# Editing a nanobody against a nucleotidyl transferase domain protein

The target is a polymerase nucleotidyl transferase domain-containing protein from Actinomycetes.

Target sequence: MKNYRASRFRPSTALGRIVVKHRDQILALARTYKATNVRVFGSLARGEDDDASDIDLLVDLEPGADLFDLAALDVELERLLGRPVDVVPARLLKPNAAVTAAADAKQL

Starting nanobody, numbered sequentially along the chain: QVQLQESGGGLVQAGGSLRLTCALSERVSNLLVMGWFRQPPGKEREFVASLIKKGGFTHYTDSVKGRFTISRDNAENTLYLQMNSLKTEDTAVYYCAAMLRSRYDRGRFDIYWGQGTQVTVSS

This is the structural model for those sequences.
Amino acid sequence: MKNYRASRFRPSTALGRIVVKHRDQILALARTYKATNVRVFGSLARGEDDDASDIDLLVDLEPGADLFDLAALDVELERLLGRPVDVVPARLLKPNAAVTAAADAKQL
Amino acid sequence: QVQLQESGGGLVQAGGSLRLTCALSERVSNLLVMGWFRQPPGKEREFVASLIKKGGFTHYTDSVKGRFTISRDNAENTLYLQMNSLKTEDTAVYYCAAMLRSRYDRGRFDIYWGQGTQVTVSS
Repeated sequence: MKNYRASRFRPSTALGRIVVKHRDQILALARTYKATNVRVFGSLARGEDDDASDIDLLVDLEPGADLFDLAALDVELERLLGRPVDVVPARLLKPNAAVTAAADAKQL
Repeated sequence: QVQLQESGGGLVQAGGSLRLTCALSERVSNLLVMGWFRQPPGKEREFVASLIKKGGFTHYTDSVKGRFTISRDNAENTLYLQMNSLKTEDTAVYYCAAMLRSRYDRGRFDIYWGQGTQVTVSS
């Protein structure tokens, strides 16, 4: 399936640069836990983050994935990045939240 | 160390309902996700439903969606699985599972399992 992709995330903050620096490792961990199409959203995607901001990632869950996979990914990404990461599954968002998240999303 | 105990299993005719309960032996602040798995006769354990604490999301395997409802009573530290419109293929030992973040290392977690409760659906 050829999908339409959000525009590429280009970091403008220290936190954004950390995320891009670890891009390959983030993507590898996501695959381990059956998550794909990893995007940055929220304040980080808009370049409006600060030192207190969480890292917000939007993902698609593969068939067969469950929320134990999602929780494990959260934990491992926090270990990798040294700060809290919120991994949000796009399919499980309510419609209004899904539209808002997709509008902000930038491809990692 | 937390322990999980399932109850509510039994024998029921197809089309019937059962409510499974999973009690945690203590309140836990480091809970990440709870869920139900099942092992049908002669098959490997398979995912049924889960509820993640952060964000309150629920997720179901396709074969139970619309028939099973997972819920949690935060005050009672208890997870439920309401099973309606039961089918013979739902016959299995049902296990409760909980994932807890390690108190010593935020980058680690452990998964705890209950002992299982038998659900048998007869036609």

All structures and binding outcomes here are computed predictions, not measurements.

1. What does p.Met99Val/p.Gly107Asp do to the starting nanobody? The predicted effect is strongly negative, so the start remains the parent sequence. In the binder's CDR3 loop, Met99 rests against target Phe68, Ala71 and Ala72, while Gly107 grazes target Val75 and Arg79. The variant cannot be placed reliably on the target. Valine may be too short to cover methionine's nonpolar patch, though the new charge could also be responsible.

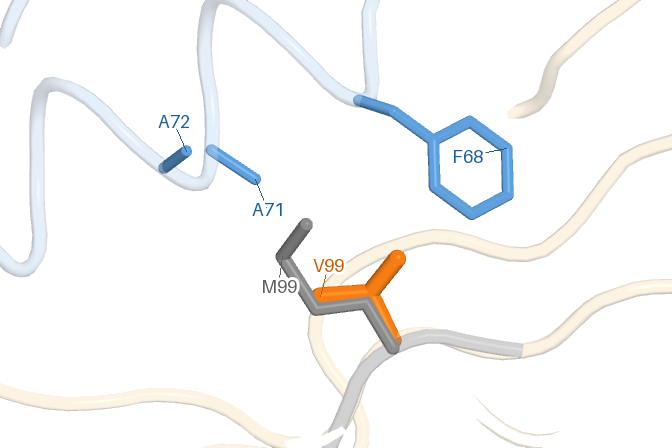
The p.Met99Val edit is laid onto the parent pose near target Phe68, Ala71 and Ala72, with the old side chain gray, the new one orange and target residues blue. Throughout, dashed lines are the polar contacts of just the one model drawn; the discussion ignores those that don't recur across predictions.

2. How does p.Arg101Tyr/p.Asp105Gly fare? The modelled interaction gets weaker, and the edits are dropped. CDR3 residues Arg101 and Asp105 form salt bridges with target Glu78 and Arg79, respectively. Tyrosine instead leans on target Val75, and glycine makes no lasting contact, suggesting that the added packing does not repay the lost charge pairing.

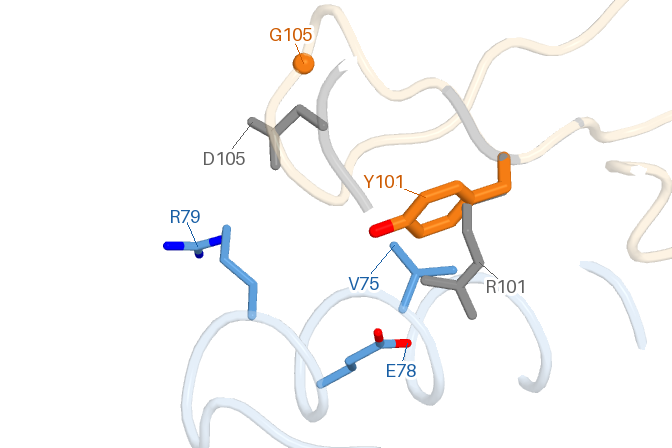
The p.Arg101Tyr/p.Asp105Gly edits appear with target Val75, Glu78 and Arg79.

3. What follows from p.Gly35Ile/p.Lys54Arg? The pair is predicted to destabilize the complex greatly and is discarded. Gly35 in CDR1 lies at the edge of target Phe68, and Lys54 in CDR2 pairs with target Asp86. No dependable binding arrangement emerges afterward. Since arginine keeps the positive charge, crowding by isoleucine is a plausible cause, although the edits are not separated.

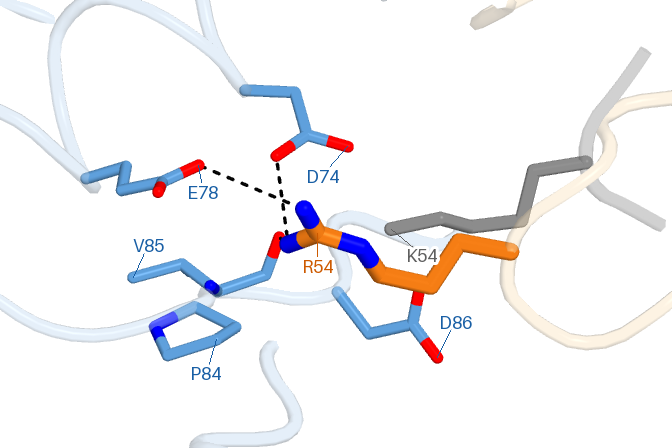
The p.Lys54Arg edit is shown with target Asp74, Glu78, Val85 and Asp86.

4. Does p.His59Ala/p.Ala98Gly alter the prediction? Expected affinity stays about the same, and the parent sequence stands. His59 in CDR2 hydrogen-bonds to target Arg91 and the Ala65 backbone and touches Leu67; alanine keeps only the Leu67 contact. Binder residue 98 skims target Phe68 either way. The histidine's hydrogen bonds therefore seem dispensable.

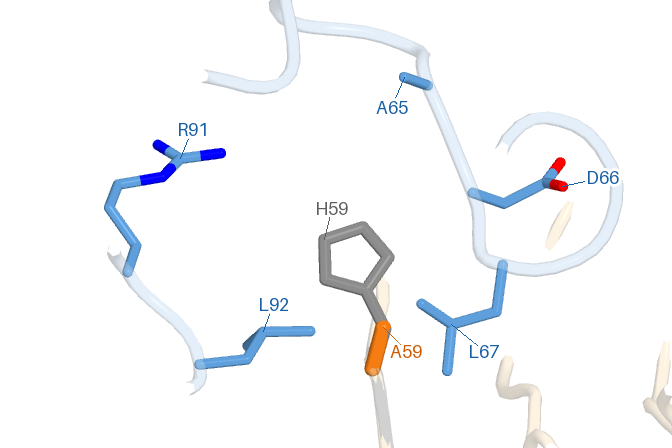
Target Ala65, Leu67 and Arg91 are drawn around p.His59Ala.

5. What happens with p.Ala97Trp/p.Arg101Trp? These CDR3 edits are expected to reduce affinity sharply, and neither is kept. Beforehand, Ala97 sits against target Phe68 and Arg101 pairs with target Glu78; afterward, the binder's position is uncertain. Tryptophan may not fit in alanine's space, and it cannot supply arginine's charge, so either edit could be at fault.

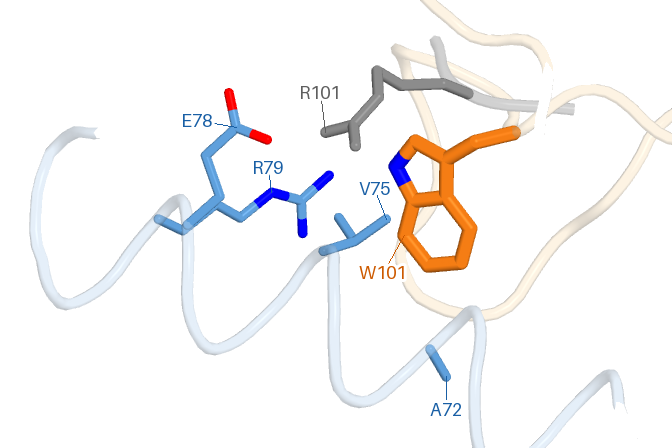
The p.Arg101Trp edit appears beside target Val75, Glu78 and Arg79.

6. How does the complex respond to p.Met34Val/p.Ser50Leu? The modelled interaction gets much weaker, leaving the parent sequence in place. Ser50 in CDR2 hydrogen-bonds to the backbone of target Leu67 and nestles against Leu67 and Phe68, whereas Met34 in CDR1 hardly reaches Phe68. The variant has no trustworthy placement. Leucine is bulkier than serine and lacks its hydroxyl, which may make it unsuitable so near the target backbone.

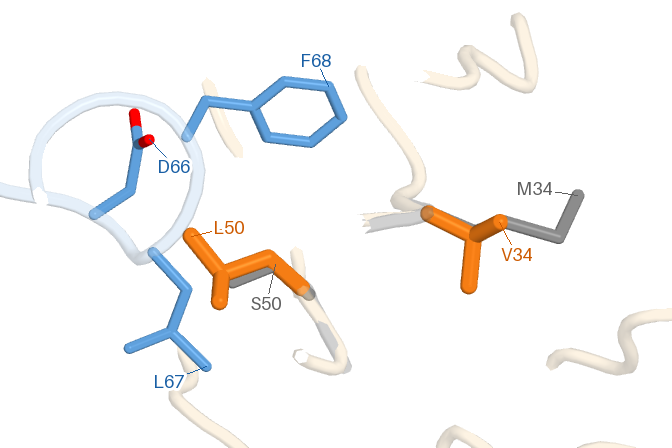
The p.Met34Val/p.Ser50Leu edits are overlaid on the parent pose by target Asp66, Leu67 and Phe68.

7. Where does p.Leu32Glu/p.Arg101Trp lead? Its predicted effect is strongly negative, and the design is set aside. Leu32 in CDR1 brushes target Ala71 and Val75, and binder Arg101 bridges to target Glu78. The new contacts cannot be assigned with confidence. Adding an acid while removing a base plausibly disfavors a target helix bearing Asp74 and Glu78.

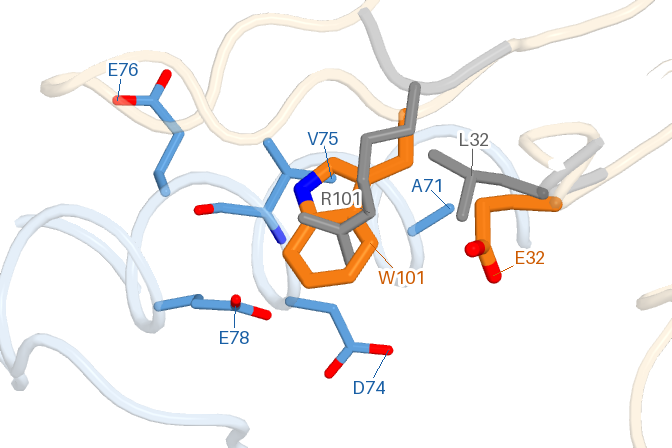
The p.Leu32Glu/p.Arg101Trp edits are laid onto the parent pose near target Ala71, Asp74, Val75 and Glu78.

8. What comes of p.Thr58Ile/p.Ala98Ile? The pair is predicted to stabilize the complex, and this design becomes the parent sequence. Before and after, CDR2 residue 58 only grazes target Leu67 and Leu92, and CDR3 residue 98 only grazes target Phe68. The contacts do not explain the gain; an effect on the binder's own loop support is possible.

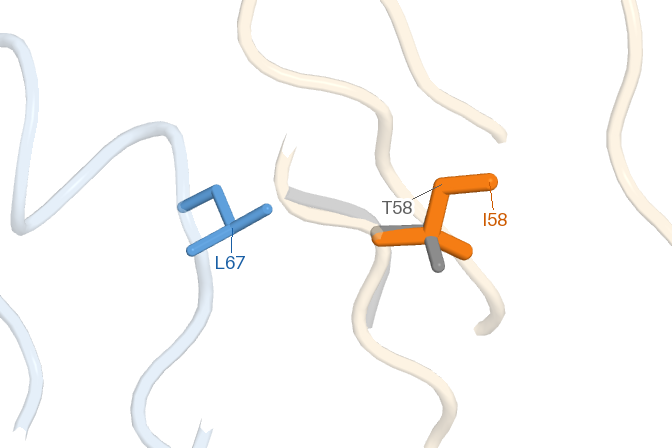
The p.Thr58Ile edit is shown with target Leu67.

9. How does p.Ile52Leu/p.Gly107Tyr compare with that parent sequence? It is expected to enhance affinity, and both edits carry forward. In CDR2, Ile52 contacts target Leu67, Leu70 and Ala71, while leucine here retains only Leu67. Binder Met99 also loses target Ala72. In CDR3, however, Tyr107 lies against target Glu78 and Arg79, where glycine offered almost no surface. The ring's packing along these long side chains may drive the gain, but it is not tested alone.

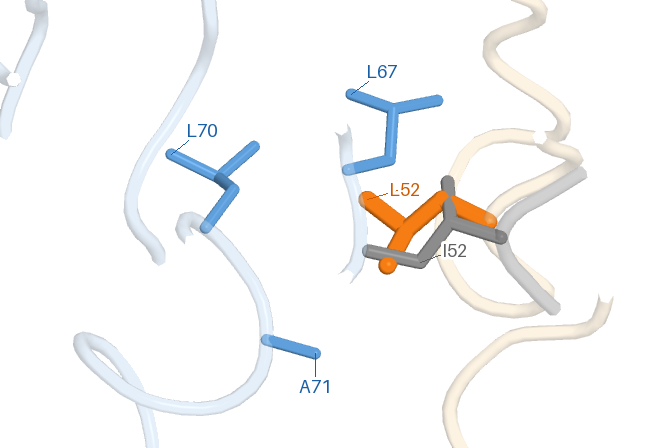
Target Leu67, Leu70 and Ala71 are drawn around p.Ile52Leu.

10. What is the effect of p.Val33Ala/p.His59Leu? The modelled interaction gets stronger, making this the new parent sequence. In CDR1, Val33 touches target Leu67, Phe68 and Ala71, while alanine touches only Phe68. Binder residue 59 gives up its hydrogen bond to the target Ala65 backbone, keeps Leu67 and adds packing against Asp66 and Leu92. Binder Met99 regains target Ala72. Together, the edits may let the nonpolar surfaces settle more closely.

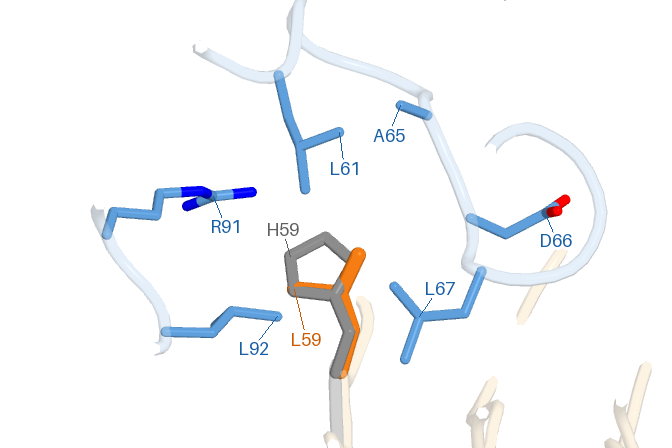
The p.His59Leu edit appears with target Ala65, Asp66, Leu67 and Leu92.

11. What does p.Ser50Thr/p.Ile58Phe bring? The predicted effect is roughly neutral, so neither edit is adopted. Binder Thr50 preserves serine's hydrogen bond to the target Leu67 backbone and its packing against Leu67 and Phe68, and adds Asp66. Binder residue 58 stays peripheral, while framework Phe47 picks up target Gly64 and Ala65. A small side chain with a hydroxyl appears sufficient at position 50.

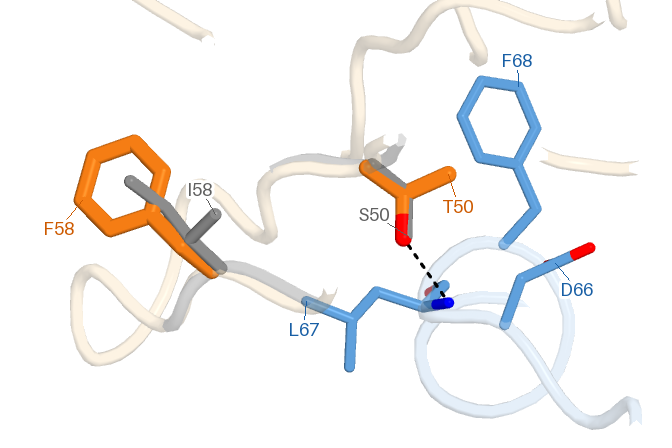
The p.Ser50Thr/p.Ile58Phe edits are shown with target Asp66, Leu67 and Phe68.

12. How does p.Leu51Val/p.Phe109Tyr turn out? The modelled interaction is essentially unchanged, and the parent sequence is retained. CDR2 residue 51 scarcely meets target Leu67 in either form. Both aromatic rings at CDR3 position 109 cover target Ala72 and Val75, so the extra hydroxyl seems to add little.

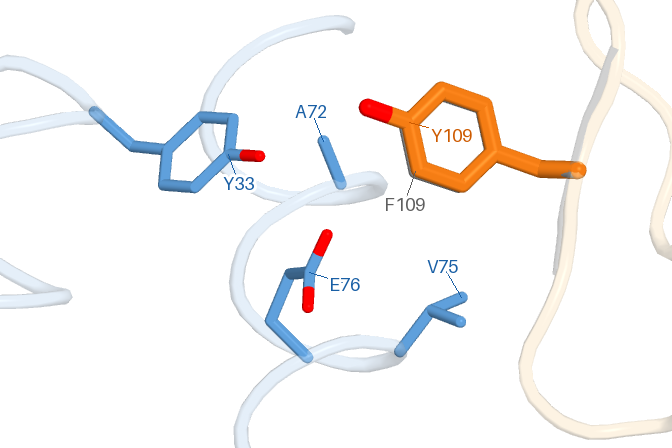
Target Tyr33, Ala72, Val75 and Glu76 accompany p.Phe109Tyr.

13. Does p.Phe57Tyr/p.Ile111Arg shift the balance? Predicted stability remains about level, and the edits are not carried forward. Either ring at CDR2 position 57 rests on target Pro89, Leu92 and Leu93. In CDR3, Arg111 keeps isoleucine's contact with target Phe68, perhaps because arginine's long hydrocarbon stem can also lie against a ring.

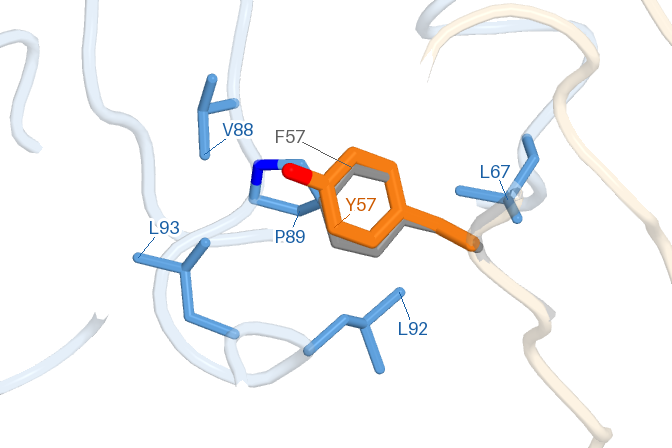
The p.Phe57Tyr edit appears beside target Pro89, Leu92 and Leu93.

14. What results from p.Phe57Trp/p.Leu59Gly? The design is expected to reduce affinity and is dropped. Binder Trp57 keeps target Pro89 and Leu92 and trades Leu93 for Leu70 and Val88. Binder Leu52 also gains target Leu70, and binder Lys54 a salt bridge to target Asp86. Glycine, though, loses nearly all of leucine's packing against target Asp66, Leu67 and Leu92, which may outweigh those additions.

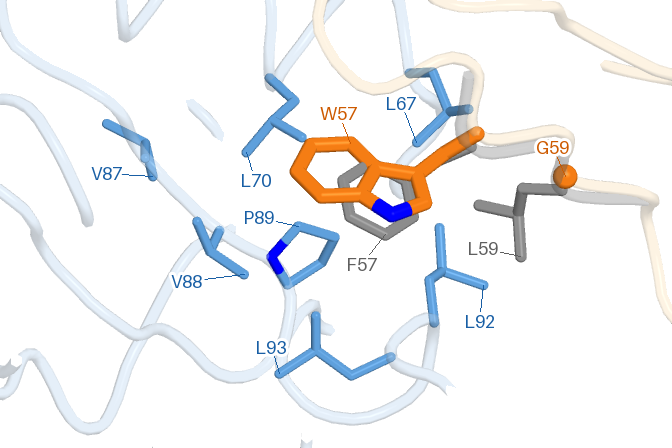
The p.Phe57Trp/p.Leu59Gly edits are drawn with target Leu67, Leu70, Val88, Pro89 and Leu92.

15. How do the CDR1 edits p.Leu32Lys/p.Ala33Ile perform? They are predicted to destabilize the complex severely, and the parent sequence stays. Lys32 turns a glancing contact with target Ala71 and Val75 into packing and forms a salt bridge with Asp74. Ile33 reaches beyond target Phe68 to Leu67 and Ala71. Yet binder Ser50 and Leu52 both lose target Leu67, including serine's hydrogen bond. Added bulk in CDR1 may be prying CDR2 away.

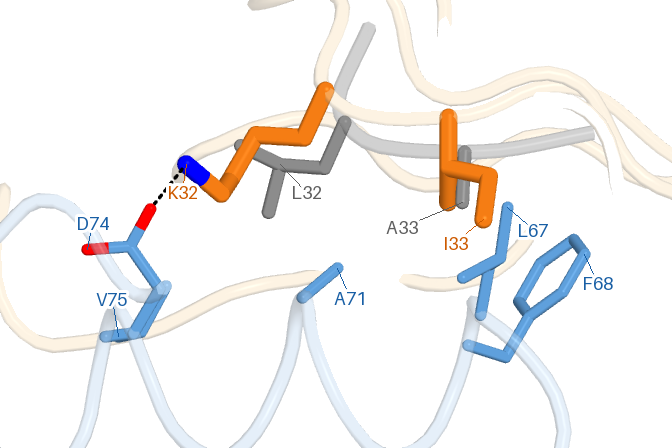
The p.Leu32Lys/p.Ala33Ile edits appear with target Leu67, Phe68, Ala71, Asp74 and Val75.

16. What is predicted for p.Leu51Pro/p.Arg106His? The modelled interaction gets far weaker, and both edits are discarded. In CDR3, Arg106's salt bridge to target Glu78 becomes a histidine hydrogen bond. In CDR2, residue 51 loses its faint contact with target Leu67, Leu52 also leaves Leu67, and Ser50 loses its hydrogen bond and its contact with target Phe68. New packing by binder Leu32, Ala33 and Phe37 does not compensate. Proline may distort the backbone that positions its neighbors.

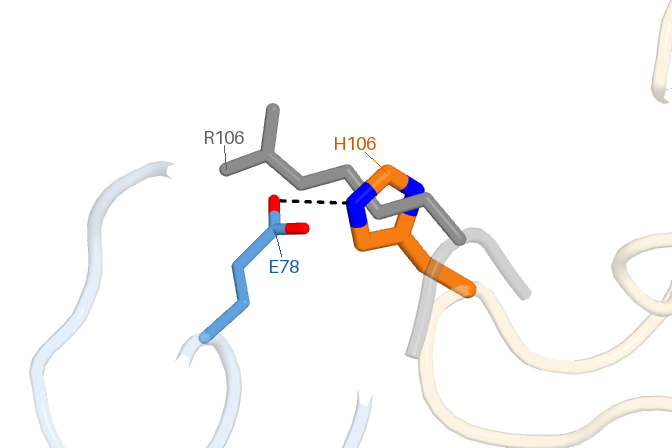
The p.Arg106His edit is shown with target Glu78.

17. How does p.Gly35Glu/p.Leu59Trp affect the complex? The predicted effect is negative, so the parent sequence is kept. Unlike glycine, binder Glu35 presses against target Asp66 and Phe68 and hydrogen-bonds to the Leu67 and Phe68 backbone, but it brings its negative charge close to Asp66. Binder residue 59 exchanges target Asp66 for Arg91, and binder Ser50 loses target Phe68. Repulsion or crowding could outweigh the new bonds.

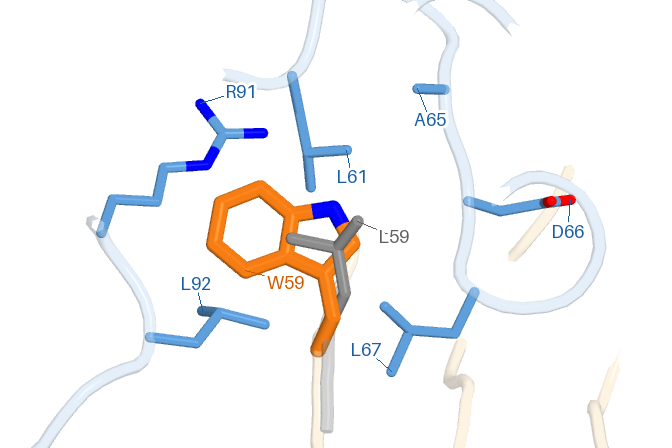
Target Asp66, Leu67, Arg91 and Leu92 are drawn around p.Leu59Trp.

Design 10 is the best overall, carrying p.Val33Ala/p.Ile52Leu/p.Thr58Ile/p.His59Leu/p.Ala98Ile/p.Gly107Tyr. Its interface is modelled with confidence, and its predicted interaction is much stronger than the starting nanobody's.

Final sequence: QVQLQESGGGLVQAGGSLRLTCALSERVSNLLAMGWFRQPPGKEREFVASLLKKGGFILYTDSVKGRFTISRDNAENTLYLQMNSLKTEDTAVYYCAIMLRSRYDRYRFDIYWGQGTQVTVSS

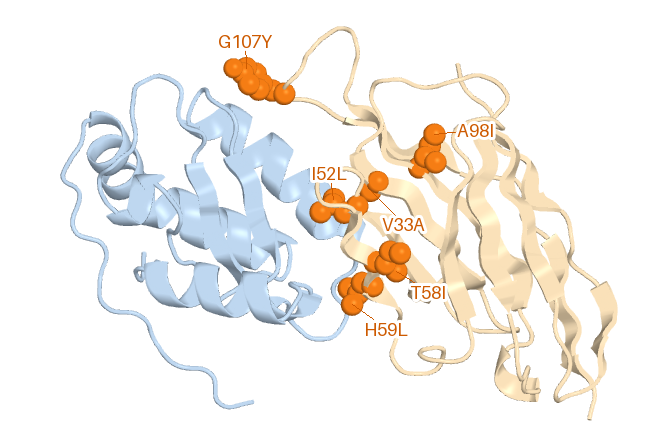
The whole final complex shows the target in pale blue and the binder in pale orange, with side chains that differ from the start as orange spheres.

The predictions favor a close, mostly nonpolar fit around target Leu67 and Phe68. Binder Ala33, Phe37, Ala97, Met99 and Ile111 surround Phe68, while binder Leu52 and Leu59 cover Leu67, whose backbone takes a hydrogen bond from serine or threonine at binder position 50. Phenylalanine or tyrosine suits binder position 57, against target Pro89, Leu92 and Leu93, and position 109, against target Ala72 and Val75. At the charged end of that helix, the favored design pairs binder Arg101 and Arg106 with target Glu78 and lays binder Tyr107 along Glu78 and Arg79. Binder Lys54 forms a salt bridge with target Asp74.

Because the edits come in pairs, the cautions are inferences. The predictions disfavor bulky side chains at binder positions 33, 35, 50 and 97, proline at 51, glycine or tryptophan at 59, new acids at 32, 35 or 107, and loss of the arginines facing target Glu78. Extra contacts elsewhere are not predicted to help when CDR2 loses its hold on target Leu67.